Designing a nanobody against a bacterial divalent cation tolerance protein

The target is a bacterial divalent cation tolerance protein, and the binder is a 121-residue nanobody, numbered sequentially rather than by an antibody scheme.

Target sequence: MNIIVYTTCPNEEVARTISHKVVTERLAACVHRHQAGTSVYEWEGRVEEDSEILLMIKTKEKLYEPLEAAILEAHPYDVPEIIAVSIDNGLAAYLRWIDHLD

Starting nanobody: QVQLVESGGGLVQAGGSLRLSCAASGYIDGSRTIGWFRQAPGKEREGVAAMNWVNGRTLYADSVKGRFTISRDKGKNTVYLQMDSLKPEDTATYYCAAALRFGSQLRPLQWGQGTQVTVSS

Predicted starting complex, target first:
């Protein structure tokens, strides 16, 4: 099964490093790197905002665990956003391309 | 469990430099971050700089960017805070902490005892 994994990075350097690492190590078929956006969250009674870069990572479900480990290895946060969603439908040729990751 | 011991504090004139050391022994499972915090009299403790011990990635408070540098010596299990171009407003007790990093935020888990830094004008 194919999945999208999201993670957020504090800057372009981290985003670039993680993107290239996971593709080079064949843990993801591709990564779409978004422009910086705003993360809004509660911290110790206050609403906070951070500028962060979202990575949209396309891979297959069986690669989730090694992908998570690779992200953690390079990620500056101890508890980064790393979440997966299933791809229910897609262009068959595109999904087969993702499947060739092994 | 981790034990954290700070050293290197002292009195320095404005424009001067100090290097703080934080010797760590042990570890806290799940924590890869060592941070420096400071507390001036009458103020809340604030984060100054942090480093992910595993990959060397850093975080700095805006007030110290370009003046302070966090570094490590893995062989000695020691994190350093090099403080250059010191200002009177940097006067505070400086604490080392084992922490968890969530984005730009730090959750300290264990503190050292602190070391005093006084910057005279």

The site spans the target's loop from H75 to V79, the helical surface beside it, and strands carrying Y41, W43 and D50. The nanobody's CDR1 and CDR2 meet the loop and helices, while CDR3 runs from the loop onto the strands. All structures and outcomes here are computed, and none has been confirmed by experiment. Each round modifies the baseline, the best design up to that point.

Round 1 makes L100F/R101K/G103P in CDR3. L100 rests against the target's D78, R101 lies along P76 and Y77 with backbone hydrogen bonds to D78 and V79, and G103 grazes D50, E52 and Y77. Predicted binding worsens sharply. The nanobody has no reliable placement, so there are no new contacts to read. Proline may distort the loop, but the substitutions cannot be separated, and all are dropped.

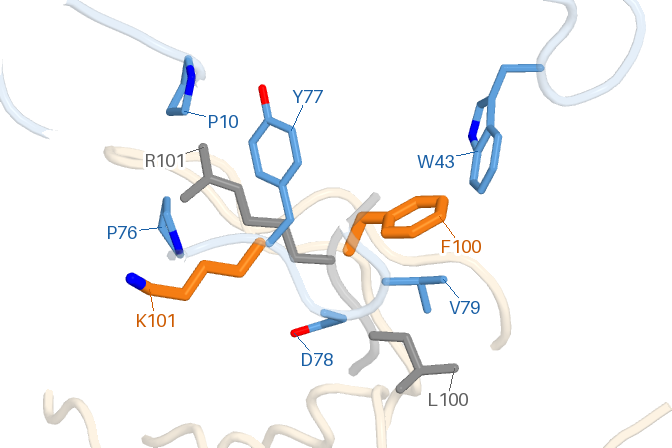
R101K and L100F near target residues P76 to V79, with old side chains in gray, new ones in orange and the target's residues in blue. Dashes in these pictures mark polar contacts in a single prediction; the text goes by what most predictions agree on, which may be fewer bonds.

Round 2 tries F102W, at a CDR3 phenylalanine that sits against the target's W43 and V79. The variant's interface is predicted to bind far worse, again without a dependable docking position. The larger indole may be hard to accommodate among these CDR3 neighbors, and phenylalanine stays.

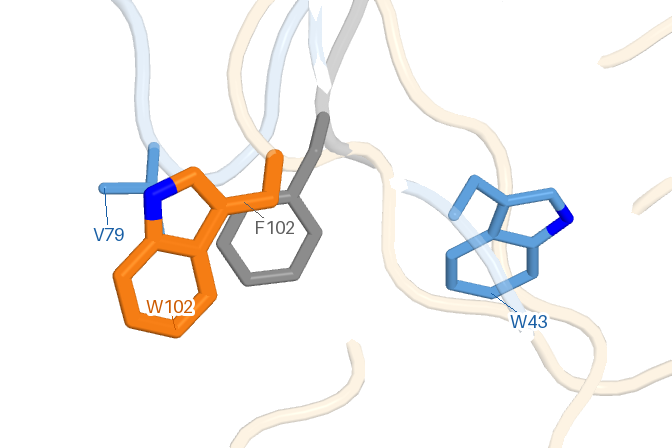
F102W beside the target's W43 and V79.

Round 3 moves to CDR1 with R32S. The arginine hydrogen bonds to the target's backbone at L72, H75 and Y77, and its own backbone bonds to D78. In the model, this substitution strongly disfavors binding, and no convincing complex forms. Serine is presumably too short to reach the carbonyls where the target's helix runs into the loop.

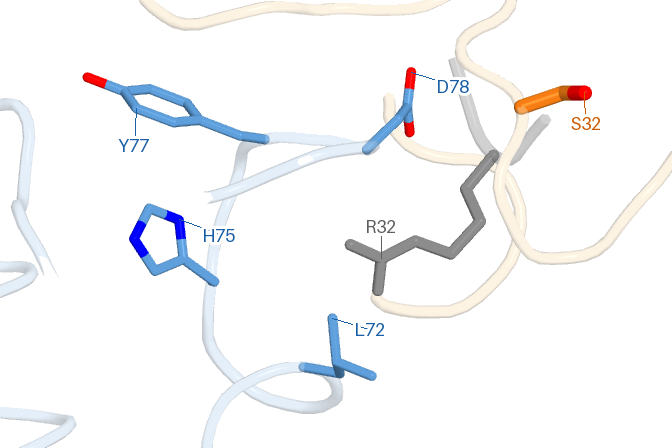
R32S with the target's L72, H75, Y77 and D78.

Round 4 combines R57Y/S104H. In CDR2, R57 forms a salt bridge with the target's E13, touches V14 and P76, and bonds to the backbone of A74. In CDR3, S104 hydrogen bonds to D50. The variant's predicted affinity is higher than the baseline's. Y57 keeps only the V14 and P76 contacts, and the binder's N55 also loses its bond to A74, while H104 both bonds to D50 and lies against it. A ring may suit the nonpolar V14 and P76 patch, or histidine may cover D50 better. Neither can take the credit alone, and both enter the baseline.

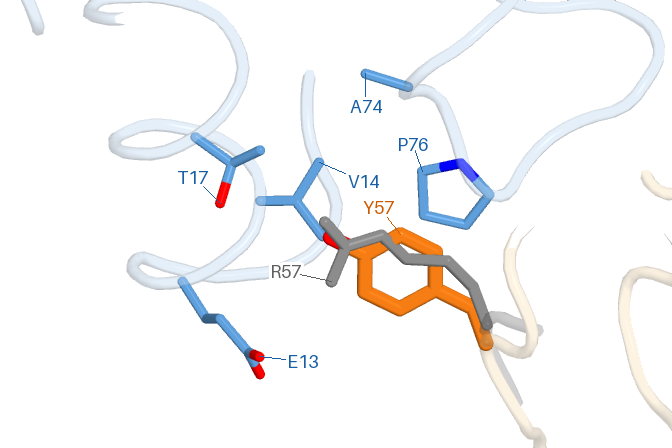
R57Y among the target's E13, V14, A74 and P76.

Round 5 tries F102W on this new baseline, where the phenylalanine still contacts the target's W43 and V79. Computed binding worsens. This time tryptophan has a defined position against the same residues, so its extra bulk finds no new partner. The contacts do not explain the loss, and F102 remains.

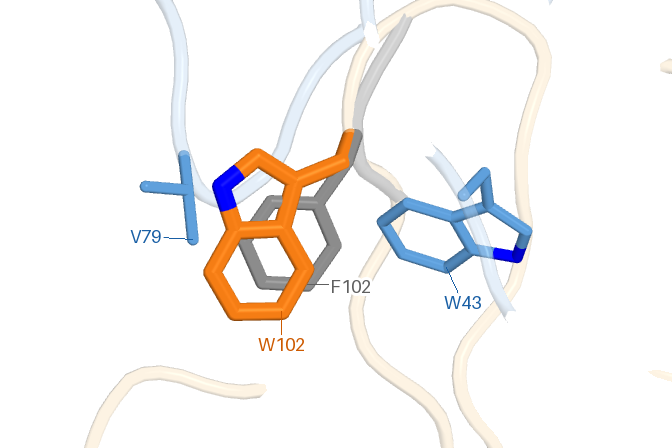
F102W against the target's W43 and V79.

Round 6 makes G103R, at a CDR3 glycine that only brushes the target's E52 and Y77. For this variant, the interface is predicted to bind better. The arginine extends along Y41, D50, E52 and Y77 and forms a salt bridge with E52. The likely explanation is that a long side chain fills vacant space between the tyrosines and brings positive charge to an acidic patch. R103 is carried forward.

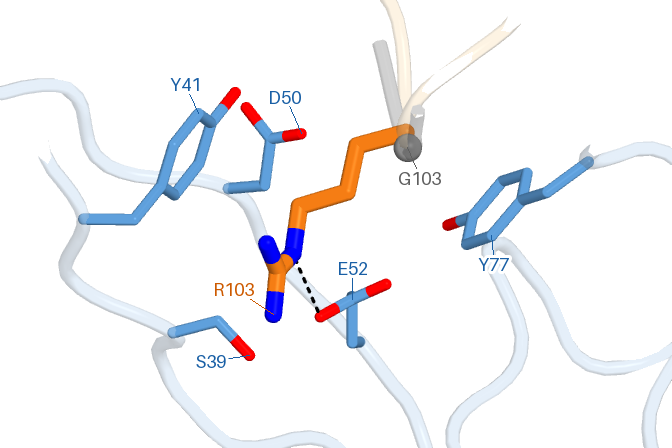
G103R with the target's Y41, D50, E52 and Y77.

Round 7 tests L100Y, replacing the CDR3 leucine that leans on the target's D78. The substitution disfavors binding in the prediction. Tyrosine touches the same aspartate and gains no hydrogen bond. Perhaps a rigid ring fits this spot less comfortably, though the contacts show no clear cause, and leucine stays.

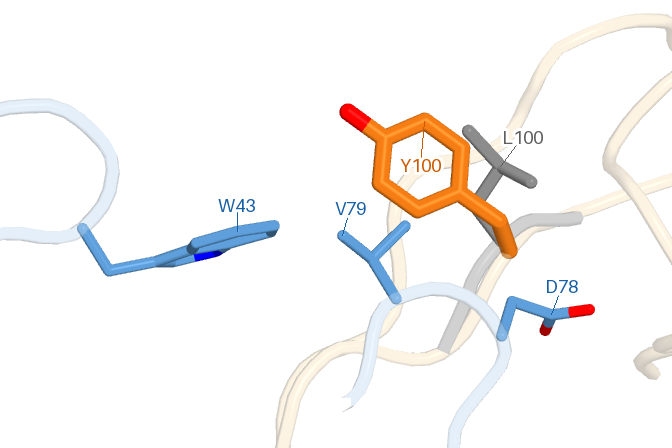
L100Y near the target's W43, D78 and V79.

Round 8 makes T33L in CDR1, where threonine hydrogen bonds to the target's D78. Modelled affinity is far lower than the baseline's, and the nanobody finds no trustworthy position. Leucine has no hydroxyl to offer and probably crowds the carboxylate with a nonpolar group. T33 is retained.

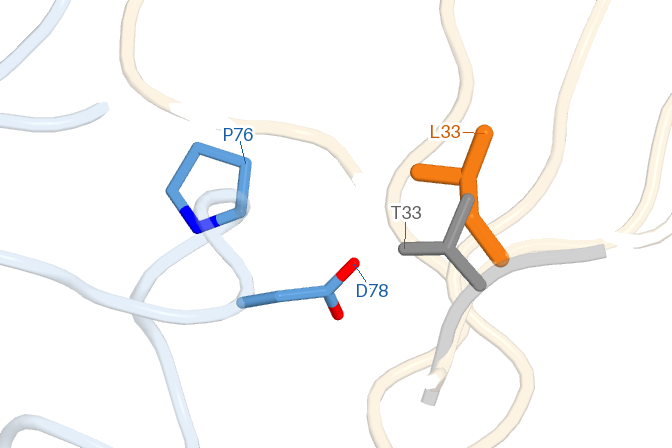
T33L beside the target's P76 and D78.

Round 9 pairs R32F/R101V. In the baseline, R32 holds the target's backbone at L72, H75 and Y77 and also forms a salt bridge with D78, while R101 lies along P76 to V79. Predicted binding worsens greatly. F32 keeps only its backbone bond to D78, and V101 loses the P76 contact and the backbone bond to V79. The binder's N52 lets go of H75 and P76 and, along with S31, bonds to D78 instead. The grip on the target's loop appears to loosen, though either substitution could be responsible, and neither is kept.

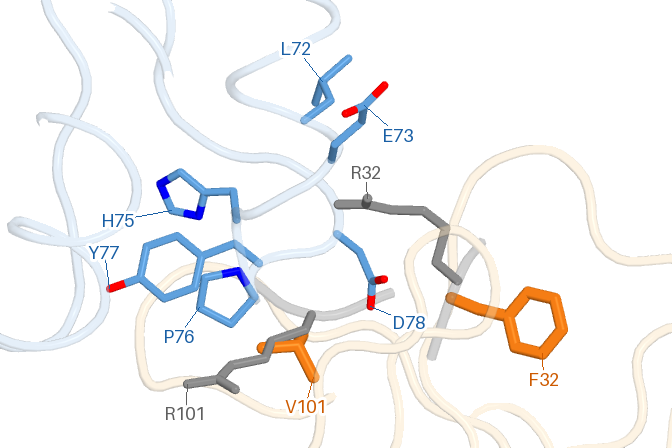
R32F and R101V around the target's L72 and H75 to D78.

Round 10 brings in F102W/Q105H. F102 contacts the target's W43 and V79, and Q105, also in CDR3, lies against Y41 and W43 with a hydrogen bond to Y41. The interface is predicted to bind about as well as before. H105 keeps glutamine's contacts and adds hydrogen bonds to W43 and E48, while W102 trades V79 for Y41. The binder's R101 loses its hold on Y77 and V79, and N52 its bond to H75. Gains on the strands seem to offset losses on the loop, and the baseline stands.

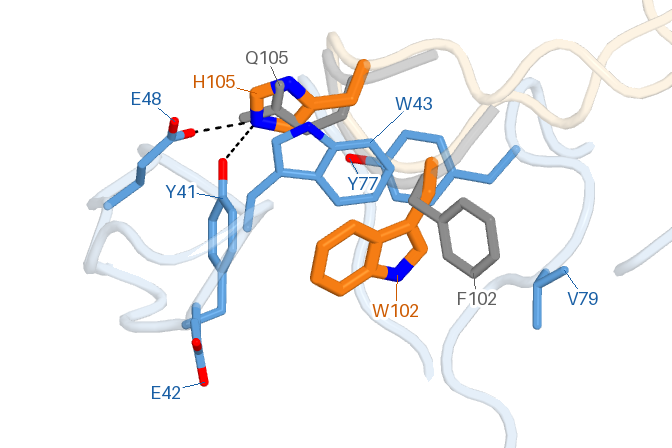
F102W and Q105H near the target's Y41, W43, E48 and V79.

Round 11 tries R32V, at the arginine that engages the target's L72, H75, Y77 and D78. This substitution in CDR1 heavily disfavors modelled binding. Valine makes only glancing contact with D78, and the binder's N52 loses its bond to H75. Like serine and phenylalanine, valine probably cannot replace a long, charged hydrogen bond donor, so R32 stays.

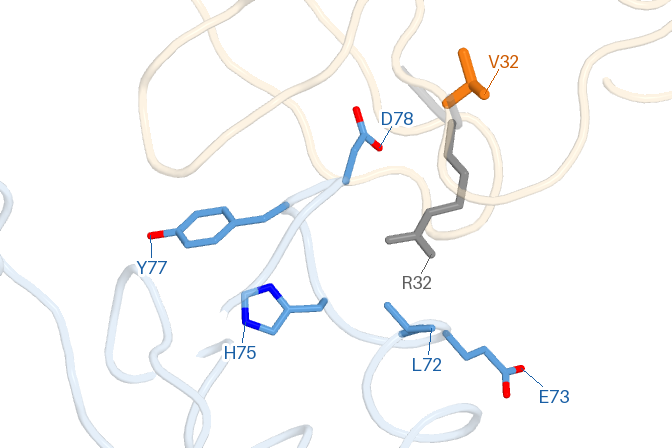
R32V with the target's L72, H75, Y77 and D78.

Round 12 makes G30D/R32S/Y57F. G30 in CDR1 skims the target's D78, R32 holds the loop as before, and Y57 covers V14 and P76. Predicted affinity falls far below the baseline's. D30 has no persistent contact, S32 retains only the backbone bond to D78, and F57 shifts from V14 toward A74 and H75 while keeping P76. The binder's N52 loses its bonds to H75 and P76. Given round 3, R32S could well account for the drop, so this discarded set says little about its other substitutions.

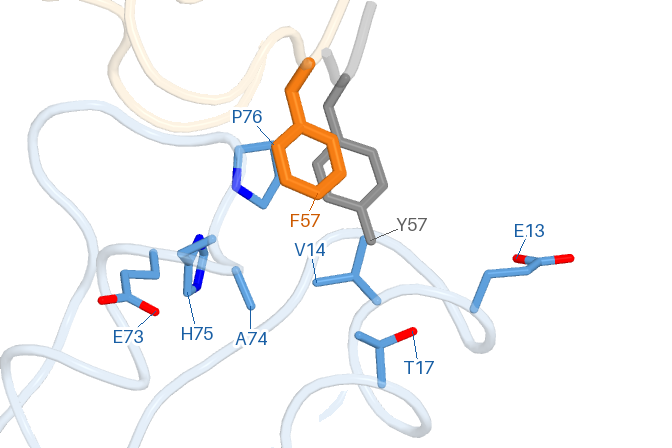
Y57F near the target's V14, A74, H75 and P76.

Round 13 makes Y57F/A99G/L106F. Y57 sits on the target's V14 and P76, while in CDR3, A99 lightly touches D78 and L106 lightly touches W43. Computed binding worsens markedly. G99 and F106 remain marginal, and F57 again moves toward A74 and H75. The binder's N52 gains a bond to D78, but R32, although unchanged, loses its bonds to the backbone of L72, H75 and Y77. That indirect loss may be the cause, but it cannot be pinned on one substitution, and none is kept.

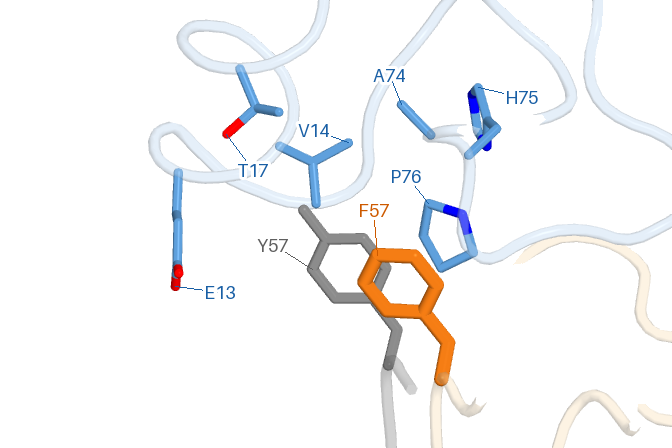
Y57F with the target's V14, A74, H75 and P76.

Round 14 tests I28T, at a CDR1 isoleucine with no lasting target contact. The interface is predicted to bind no differently. Threonine also stays clear of the target, which probably explains why added polarity matters so little, and the baseline keeps I28.

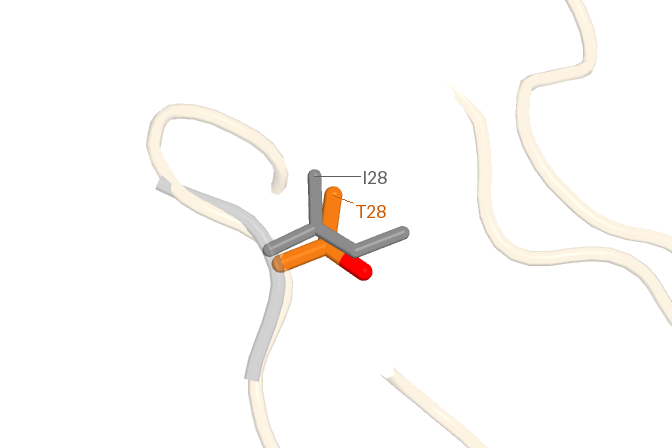
I28T, with no target residue close enough to be drawn.

Round 15 tries I28P at the same noncontacting position. Its influence on modelled binding is neutral. Proline makes no stable contact either, and CDR1 apparently tolerates its backbone restriction here. It is not adopted.

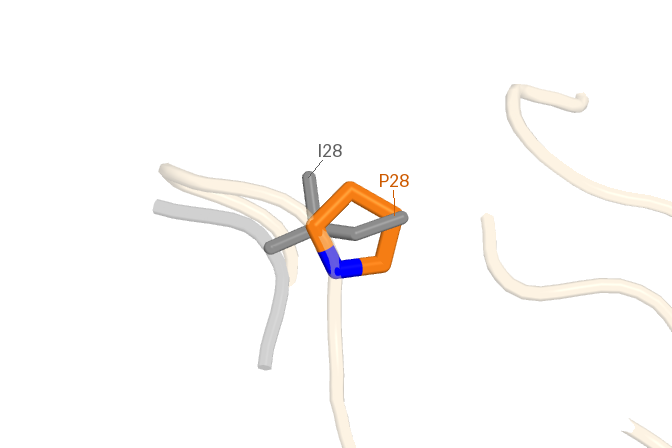
I28P, with no target residue near enough to show.

Round 16 makes R103K. The arginine lies along the target's Y41, D50, E52 and Y77, with a salt bridge to E52. Predicted affinity is about the same as the baseline's. Lysine reproduces these contacts, salt bridge included, which suggests that length and positive charge matter more than the guanidinium group itself. R103 remains.

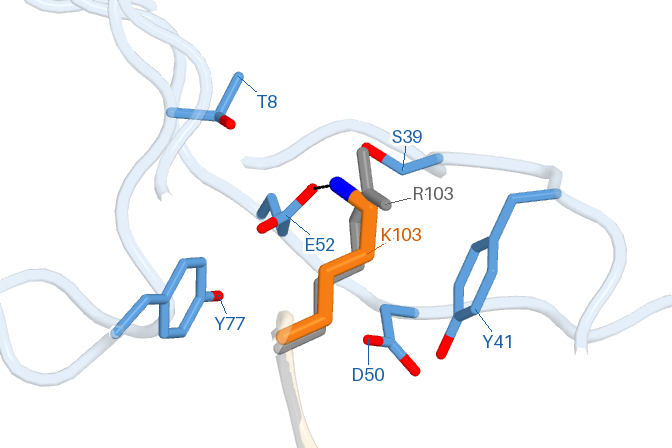
R103K among the target's Y41, D50, E52 and Y77.

Round 17 combines F102W/Q105H/R107E in CDR3. F102 contacts the target's W43 and V79, Q105 engages Y41 and W43, and R107 rests against W43. Predicted binding improves, and this becomes the baseline. W102 holds both W43 and V79, and H105 keeps glutamine's contacts while adding a hydrogen bond to E48. The binder's H104 also bonds to E48, though R32 loses its bond to H75. Only R107E distinguishes this variant from round 10, so it makes the difference in this background. E107 has no sustained target contact, so the effect is presumably indirect, perhaps freeing room around W43 for the neighboring rings.

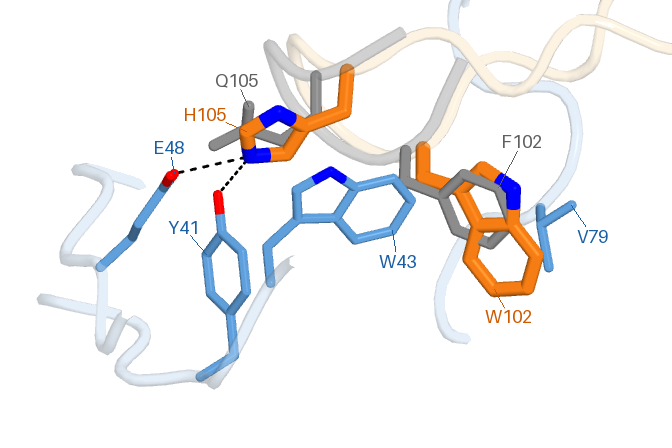
F102W and Q105H with the target's Y41, W43, E48 and V79.

The best design overall is that of round 17, carrying R57Y/F102W/G103R/S104H/Q105H/R107E. It is predicted to bind far better than the starting nanobody, with a confidently modelled interface.

Final nanobody: QVQLVESGGGLVQAGGSLRLSCAASGYIDGSRTIGWFRQAPGKEREGVAAMNWVNGYTLYADSVKGRFTISRDKGKNTVYLQMDSLKPEDTATYYCAAALRWRHHLEPLQWGQGTQVTVSS

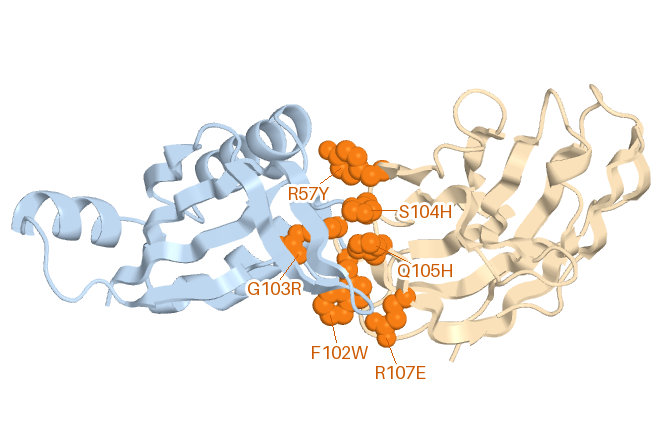
The final complex, with the target in pale blue, the binder in pale orange and side chains that differ from the start as orange spheres.

The predictions favor a binder that first secures the target's H75 to V79 loop. That means arginine at binder position 32, reaching the target's backbone, and a small hydrogen bonding side chain, threonine, at 33 facing D78. R101 pairs with the loop's backbone, and N52 and N55 add polar contacts, though none of these was changed alone. Leucine is preferred to tyrosine at 100, and position 28 appears permissive.

On the target's strands, the predictions favor a long positive side chain, arginine or lysine, at binder position 103 facing E52, and an aromatic at 102 against W43 and V79. Histidines at 104 and 105 supply hydrogen bonds to the target's E48, D50 and Y41, and tyrosine at 57 covers V14 and P76, although each arrived with other substitutions. The changes to avoid are replacing R32 with a short or nonpolar residue, putting leucine at 33, and enlarging 102 to tryptophan on its own, since tryptophan features in a predicted gain only alongside H105 and E107.